# Mutational analysis of a minibinder against a thioesterase

The target is a thioesterase from *Bacterioplanes sanyensis*.

Target sequence: MSAIHISRTILFGECDPAGIVYTPRFTDFALEATHQTLSERLGKPCIRTLNEAGLATPVRHTEIDYLHPLRYDQRLQQSVVIREIGKHSYTFGVVGYVGEKNIYRATISYVTLSSQTLQKVPVPAWLRDMLTQLQVRS

Starting binder sequence: NKYDLEKMSPEEFFNLVFSLKAEIAKLKGKDEKKVKEIKELLKEFRKYVKEKLKEELDEYFVAAKYTIDKALN

Predicted complex (target, then binder):
């Protein structure tokens, strides 16, 4: 199964009293989708792998379009793409949908830092190679 | 086909794919001729999106291709 497509069930605890997803949770959904995509490609947890390699990869930029309400117990489908790989950064695109309903779109950009100095470092070759392979899906 | 795909945004294309998938679900078991016609159209859309993805990676095109592949299985 491709690491590009991620699904999850919306939990009641992610919703307001009307049963509608609390807006800030969409950022969590998008971040989870990008992390799960990387973890599936690596075959191990991506955050731990990055940290063990001496990297910190904080989010540098987030854009989100909220297109339709999302309710608990709905099955959110998420398609993930690598939009861009920079010298010190990489950017994901995410589309979330339920059945035939377009729910949200997000762009998430990460920057690569040394975990010790917190200074920018180039995206290491092993990470760049893996991200590039995610771009060449057919 | 009657659609001018080159004038559609990736989001518009994705929404069109959704509408065709929904139509298949409604007609399955009722009008299998029309279902087959829609599936042939989706095969053309699959070729189109595969070519577009060679030019540029777009999350809507990725989602659309995945949705088409699922509808044709």
């Amino acid at each position: 199964m491709s690491a590009i497509h991620i699904s999850r069930t919306i939990l009641f605890g992610e919703c307001d009293p009307a049963g509608i997803v609390y807006t800030p949770r969409f950022t969590d959904f998008a971040l989870e989708a990008t992390h799960q995509t990387l973890s599936e490609r690596l075959g191990k947890p991506c955050i731990r792998t990055l940290n063990e390699a001496g990297l910190a990869t904080p989010v540098r930029h987030t854009e989100i379009d909220y297109l339709h309400p999302l309710r608990y117990d709905q099955r959110l489908q998420q398609s993930v793409v690598i939009r861009e790989i920079g010298k010190h950064s990489y950017t994901f695109g995410v589309v979330g949908y339920v059945g035939e309903k377009n729910i949200y779109r997000a762009t998430i950009s990460y920057v690569t830092l040394s975990s010790q100095t917190l200074q920018k470092v180039p995206v290491p070759a092993w990470l760049r190679d893996m991200l590039t392979q995610l771009q060449v899906r057919s | 086909n009657k659609y001018d795909l080159e004038k559609m945004s990736p989001e518009e294309f994705f929404n069109l794919v959704f509408s065709l998938k929904a139509e298949i679900a409604k007609l399955k078991g009722k009008d299998e001729k029309k279902v087959k016609e829609i599936k042939e159209l989706l095969k053309e859309f699959r070729k189109y999106v595969k070519e577009k993805l060679k030019e540029e990676l777009d999350e809507y095109f990725v989602a659309a291709k995945y949705t088409i592949d699922k509808a044709l299985n």

All structures and binding changes described here are computed predictions, not measurements.

## 1. Mutant p.Leu57Glu

Binder Leu57, in a loop, rests against target Val81 and Gln135 and makes a backbone hydrogen bond to Arg83. The predicted effect of p.Leu57Glu on binding is unfavorable. The mutant has no reliable placement, so contacts cannot explain the loss. The starting sequence remains the working design.

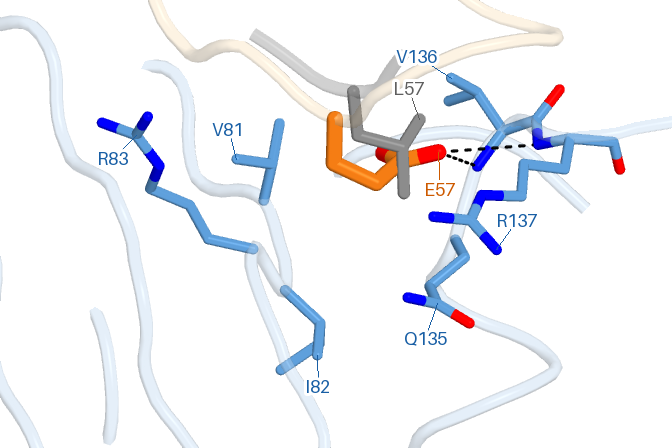
Close-up of p.Leu57Glu, with the old side chain gray, the new one orange, and target residues including Val81, Arg83 and Gln135 blue. In every panel, a dashed line is a polar contact in that particular model; the text goes by what most predictions agree on, which may be fewer bonds.

## 2. Mutant p.Val62Ile

Val62, on binder helix 3, meets Val81 on a target strand. Grafting p.Val62Ile onto the working design loosens its modelled grip. The binding mode becomes uncertain and valine is kept. Both side chains are hydrophobic and beta-branched, which suggests that the extra carbon is hard to accommodate.

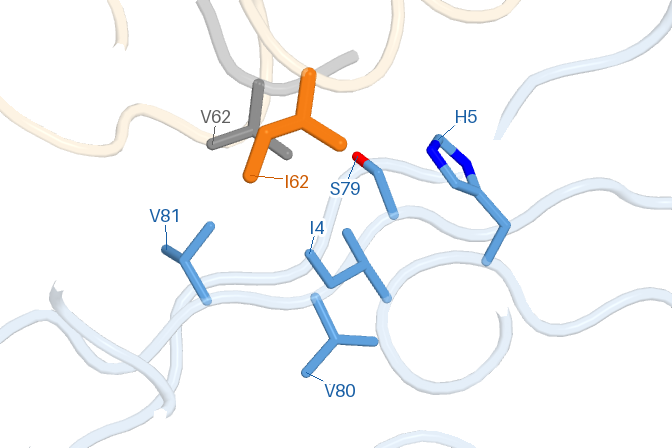
The p.Val62Ile site with target His5, Ser79 and Val81.

## 3. Mutant p.Glu59Arg

Glu59, on binder helix 3, forms salt bridges with target Arg83 and Arg105 and lies across Gly93, Val94 and Val95. If p.Glu59Arg is introduced, the target is expected to find the binder a far looser partner. No dependable complex emerges, plausibly because a positive charge now faces two arginines. Glutamate stays.

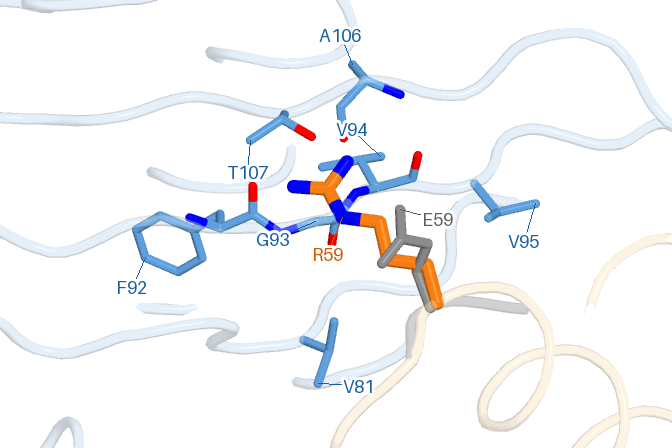
Mutation p.Glu59Arg, overlaid on the earlier pose, with target Gly93, Val94 and Val95.

## 4. Mutant p.Leu57Met + p.Tyr60Phe + p.Lys65Arg + p.Tyr66Met

Binder Leu57 changes along with three helix 3 residues: Tyr60, which touches target Val95 and Arg105 and hydrogen-bonds to Asn102; Lys65, against target Ser138; and Tyr66, against target His5. The likely effect, as modelled, is much weaker binding, and none is retained. The new contacts are unresolved. Losing the Tyr60 hydroxyl may matter, but no mutation is isolated.

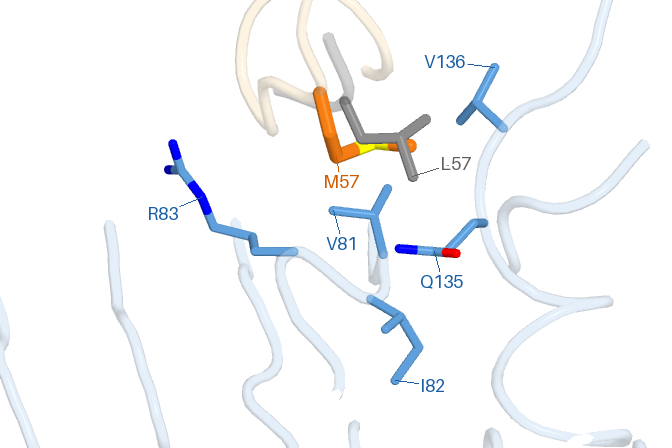
The p.Leu57Met site with target Val81, Arg83 and Gln135.

## 5. Mutant p.Val62Met

Binder Val62, the partner of target Val81, now becomes a longer, flexible methionine. The computed effect on binding is strongly unfavorable, so valine stays. The mutant cannot be positioned with confidence. Together with the isoleucine result, this suggests a shallow contact suited to a small hydrophobic residue.

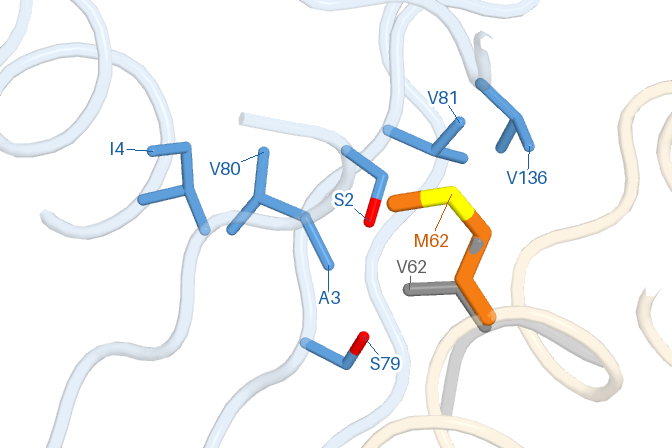
Mutation p.Val62Met beside target Ala3, Val81 and Val136.

## 6. Mutant p.Phe18Leu

Phe18, on binder helix 1, lies against the target turn around Tyr97, Gly99, Glu100 and Lys101. Grafting in p.Phe18Leu greatly improves the predicted grip, and this mutant becomes the working design.

Leu18 contacts target Glu100, Lys101 and Asn102, and binder Asn15 gains a hydrogen bond to that asparagine. Replacing a rigid ring with a smaller aliphatic group may let the helix settle better against the turn.

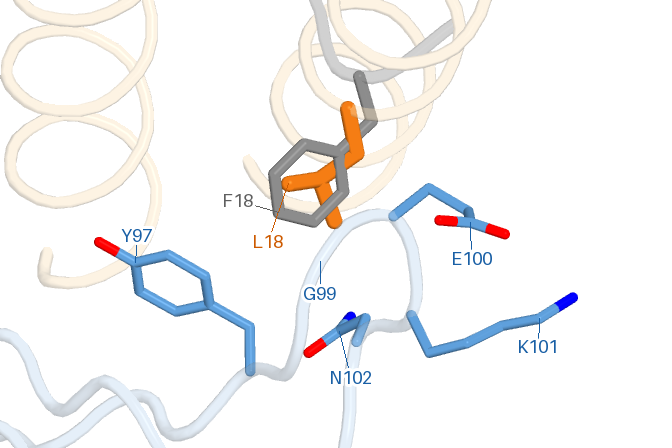
Mutation p.Phe18Leu with target Tyr97, Glu100, Lys101 and Asn102.

## 7. Mutant p.Phe14Tyr

Phe14, on binder helix 1, covers target Val95, Tyr97 and Asn102. With p.Phe14Tyr built in, the binder is predicted to be a much looser partner. Its placement is uncertain, and phenylalanine is kept. The only addition is a hydroxyl, which may be crowded or buried without a hydrogen-bonding partner.

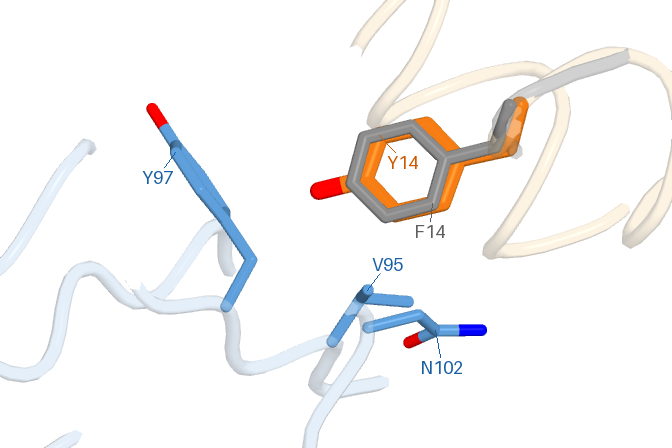
The p.Phe14Tyr site with target Val95, Tyr97 and Asn102.

## 8. Mutant p.Glu11Trp

Glu11, on helix 1 of the working design, only grazes target Leu67 and Asn102. The expected effect of p.Glu11Trp is that binding gets much weaker, and it is not adopted. No trustworthy arrangement is found. Even at this marginal contact, a bulky indole or the loss of negative charge may be costly.

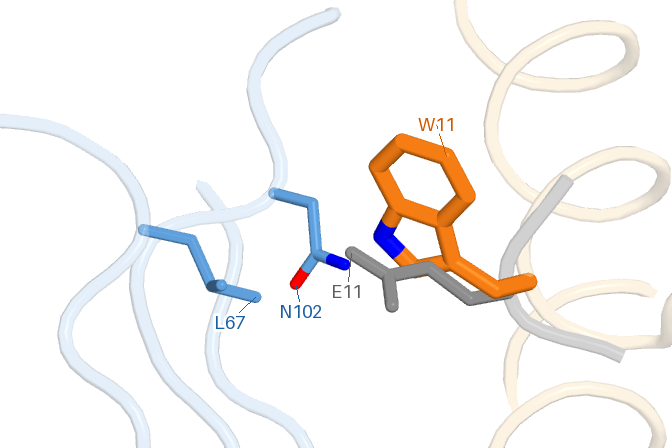
Mutation p.Glu11Trp beside target Leu67 and Asn102.

## 9. Mutant p.Phe14Tyr + p.Ala22Gly + p.Lys54His + p.Tyr60Arg

These mutations span all three binder helices. Phe14 and Tyr60 share target Val95, with Tyr60 also reaching target Arg105, while Ala22 meets target Glu100 and Lys54 meets target Ser138. The predicted effect on binding is highly unfavorable, and the set is dropped. Its contacts cannot be assigned. Since p.Phe14Tyr is damaging alone, little follows about the other three.

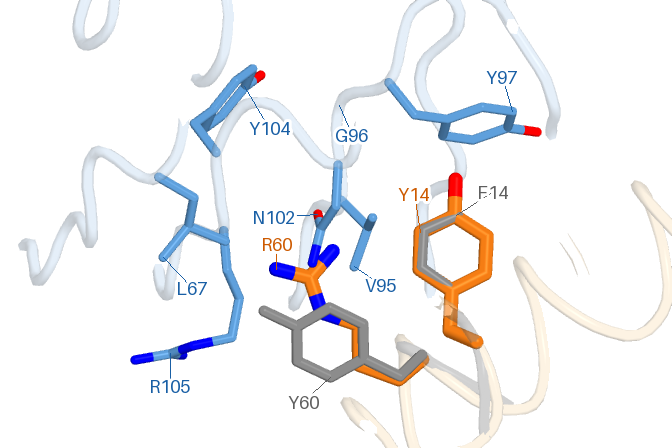
Mutations p.Tyr60Arg + p.Phe14Tyr, overlaid on the earlier pose, with target Val95, Tyr97, Asn102 and Arg105.

## 10. Mutant p.Lys54Arg

Lys54, on binder helix 2, touches the target's terminal Ser138. Grafting p.Lys54Arg onto the working design leaves its computed grip about the same, and lysine stays. Arg54 makes no consistent target contact, while binder Tyr66 gains one with target Gln77. The contact with the terminal serine probably contributes little.

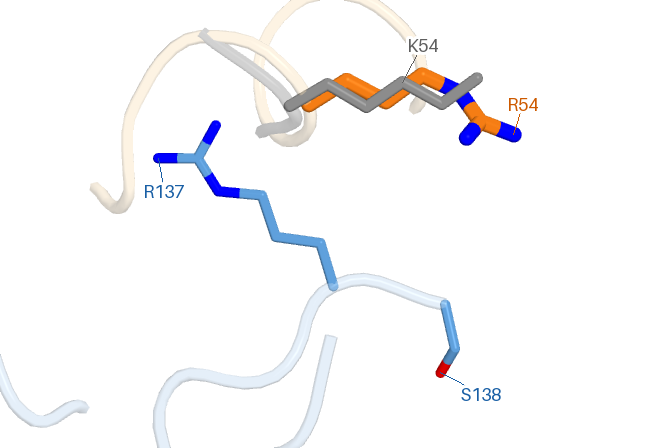
The p.Lys54Arg site with target Arg137 and Ser138.

## 11. Mutant p.Leu18Phe + p.Leu53Lys + p.Leu57His + p.Tyr60Arg

Binder Leu18 sits on the target turn, Leu53 on helix 2 brushes target Val136 and Arg137, Leu57 meets target Gln135, and Tyr60 covers target Val95 and Arg105. If all four are mutated, the target is predicted to find the binder a far looser partner. No clear binding mode remains, and none is kept. Restoring Phe18 probably contributes, though the effects cannot be separated.

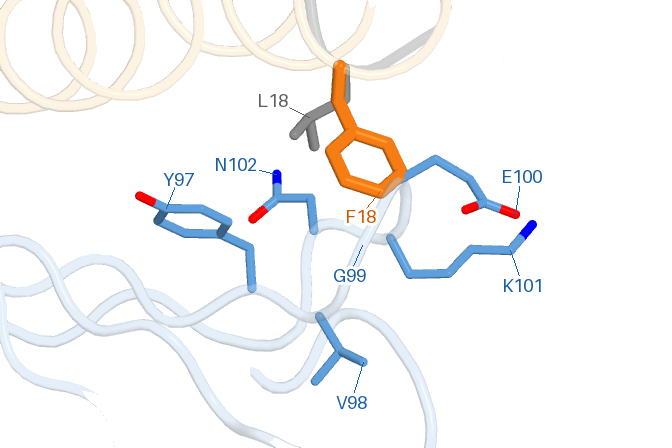
Mutation p.Leu18Phe, overlaid on the earlier pose, with target Tyr97, Glu100 and Asn102.

## 12. Mutant p.Leu57Glu

In the working design, loop residue Leu57 contacts only target Gln135. The expected effect of p.Leu57Glu is that binding gets stronger, and it is carried forward.

Glu57 lies along target Ile82 and Gln135 to Arg137, hydrogen-bonds to the backbone of Val136 and Arg137, and forms a salt bridge with Arg137. A carboxylate can engage this tail in ways leucine cannot. The same mutation is unfavorable in mutant 1, which differs only in having Phe18, so its benefit may depend on how Leu18 seats the binder.

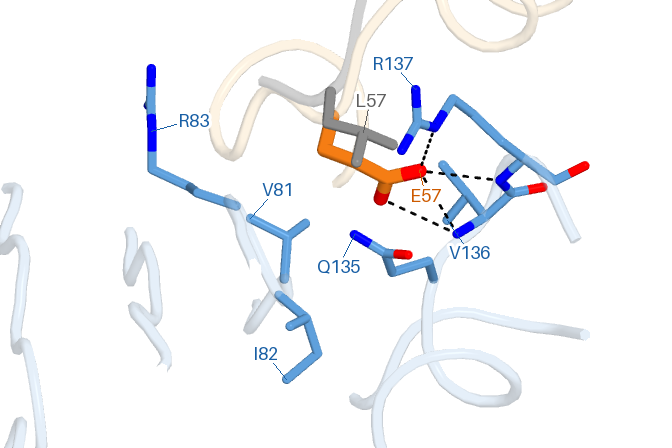
Mutation p.Leu57Glu with target Ile82, Gln135, Val136 and Arg137.

## 13. Mutant p.Leu18Thr

Binder Leu18 now rests on target Tyr97, Glu100 and Asn102. The modelled effect of p.Leu18Thr on binding is strongly unfavorable, and leucine stays.

Thr18 touches only target Glu100, hydrogen-bonding to its backbone. Target Asn102 trades its hydrogen bond with binder Asn15 for bonds with binder Glu11 and Tyr60, and binder Glu59 loses packing against target Arg83. The added polar contacts apparently cannot replace leucine's nonpolar surface.

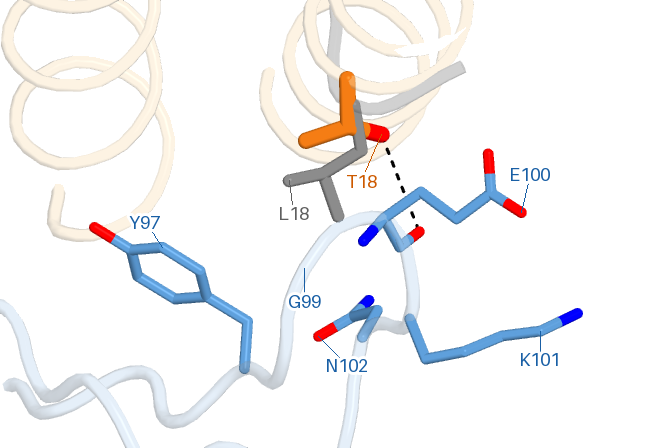
The p.Leu18Thr site with target Tyr97, Glu100 and Asn102.

## 14. Mutant p.Glu11Arg + p.Leu53Ile + p.Glu59Ile + p.Ala63Val

Binder Glu11 skims target Leu67 and Asn102, Leu53 touches target Val136, Glu59 pairs with target Arg83 and Arg105, and Ala63 meets target Val95 and Tyr97. Binding is predicted to become much weaker, so the working design stands. The complex is too uncertain to interpret. Isoleucine cannot form the Glu59 salt bridges, a plausible cause but not an isolated one.

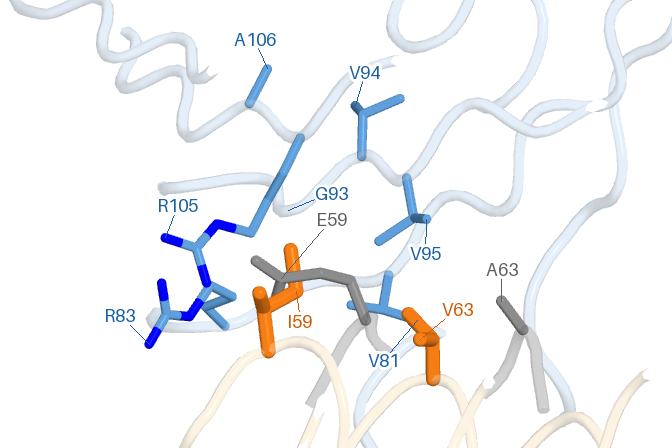
Mutations p.Glu59Ile + p.Ala63Val with target Arg83, Val95 and Arg105.

## 15. Mutant p.Ala63Leu

Ala63, on binder helix 3, sets its methyl group against target Val95 and Tyr97. The computed effect of p.Ala63Leu on binding is very unfavorable, and alanine is retained. No reliable contacts emerge. The helix probably runs too close to the target strand here to admit leucine.

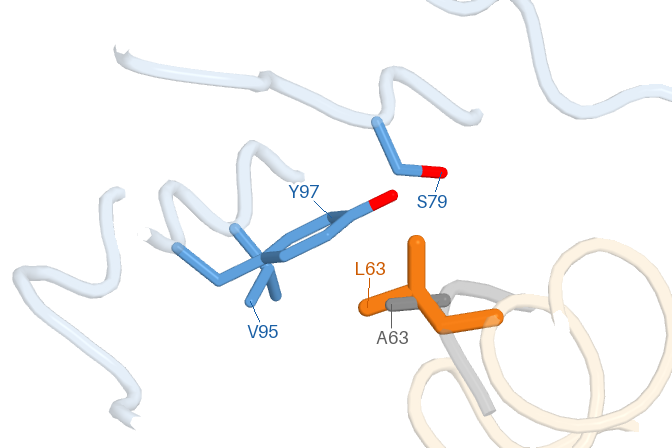
Mutation p.Ala63Leu beside target Ser79, Val95 and Tyr97.

## 16. Mutant p.Glu59Gln

Binder Glu59, bridging target Arg83 and Arg105, is exchanged for a neutral residue of similar shape. Grafting in p.Glu59Gln greatly loosens the predicted grip, so glutamate stays.

Gln59 hydrogen-bonds to target Arg83 and the Val94 backbone and still touches Gly93, Val95 and Arg105, but both salt bridges are gone. Binder Glu11 gains bonds to target Asn102 and Arg105, while binder Glu57 loses its salt bridge and Ala63 its contact with target Tyr97. Taken with mutant 3, this suggests that the negative charge itself matters.

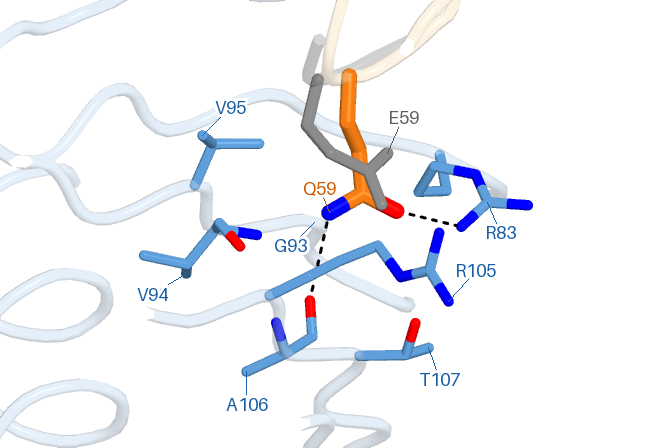
The p.Glu59Gln site with target Arg83, Val94 and Arg105.

## 17. Mutant p.Ala25Lys + p.Glu55Lys + p.Tyr66His + p.Thr67Val

Binder Ala25, on helix 1, has no lasting target contact, and Glu55, on helix 2, grazes target Arg137. On helix 3, Tyr66 meets target His5 and Thr67 just reaches target Tyr97. With these mutations installed, the binder is expected to be a tighter partner, and all four are kept.

Lys25 brushes target Glu100, Lys55 makes no regular contact, His66 stays on target His5, and Val67 rests against target Tyr97, which binder Ala63 releases. Binder Lys21 gains a hydrogen bond to the backbone of target Gly99. Better nonpolar packing by valine and a positive charge near the glutamate could both help, but neither is tested alone.

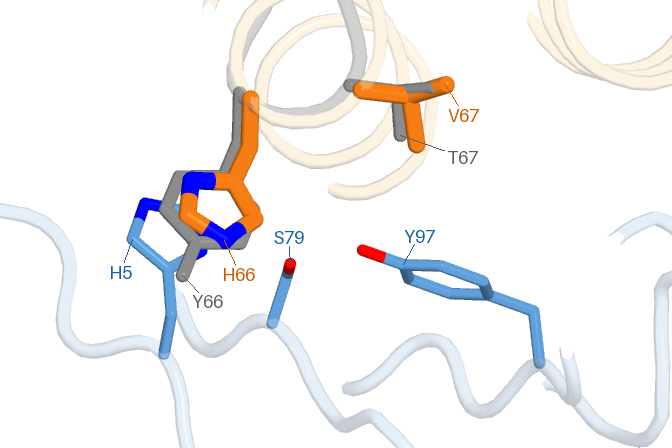
Mutations p.Tyr66His + p.Thr67Val with target His5, Ser79 and Tyr97.

## The resulting design and the target's preferences

Mutant 17 is the best design overall and is predicted to bind far better than the start. It carries p.Phe18Leu + p.Ala25Lys + p.Glu55Lys + p.Leu57Glu + p.Tyr66His + p.Thr67Val.

Final binder sequence: NKYDLEKMSPEEFFNLVLSLKAEIKKLKGKDEKKVKEIKELLKEFRKYVKEKLKKEEDEYFVAAKHVIDKALN

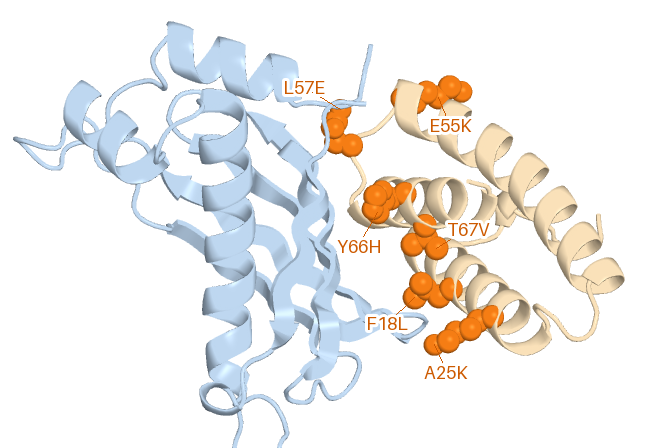
The whole final complex, with the target pale blue, the binder pale orange and side chains that differ from the start as orange spheres.

The predictions favor a binder that covers the target's strands with closely fitted side chains from helices 1 and 3. Binder position 59 needs a negative charge, supplied by glutamate, against target Arg83 and Arg105. Position 14 favors phenylalanine over target Val95 and Tyr97, and position 18 favors leucine at the Glu100 to Asn102 turn. Small residues, valine at binder 62 and alanine at 63, suit target Val81 and Val95. Binder Tyr60 also covers that second valine, though it is never varied alone.

With Leu18 present, the predictions favor glutamate at binder 57, which keeps its hydrogen bond to the target Val136 backbone in the final complex, although the Arg137 salt bridge is not evident there. Binder Lys25, Lys55, His66 and Val67 are supported only as a group. The changes to avoid in the binder are neutralizing or reversing the charge at 59, enlarging 62 or 63, adding a hydroxyl at 14, placing tryptophan at 11, and using phenylalanine or threonine at 18.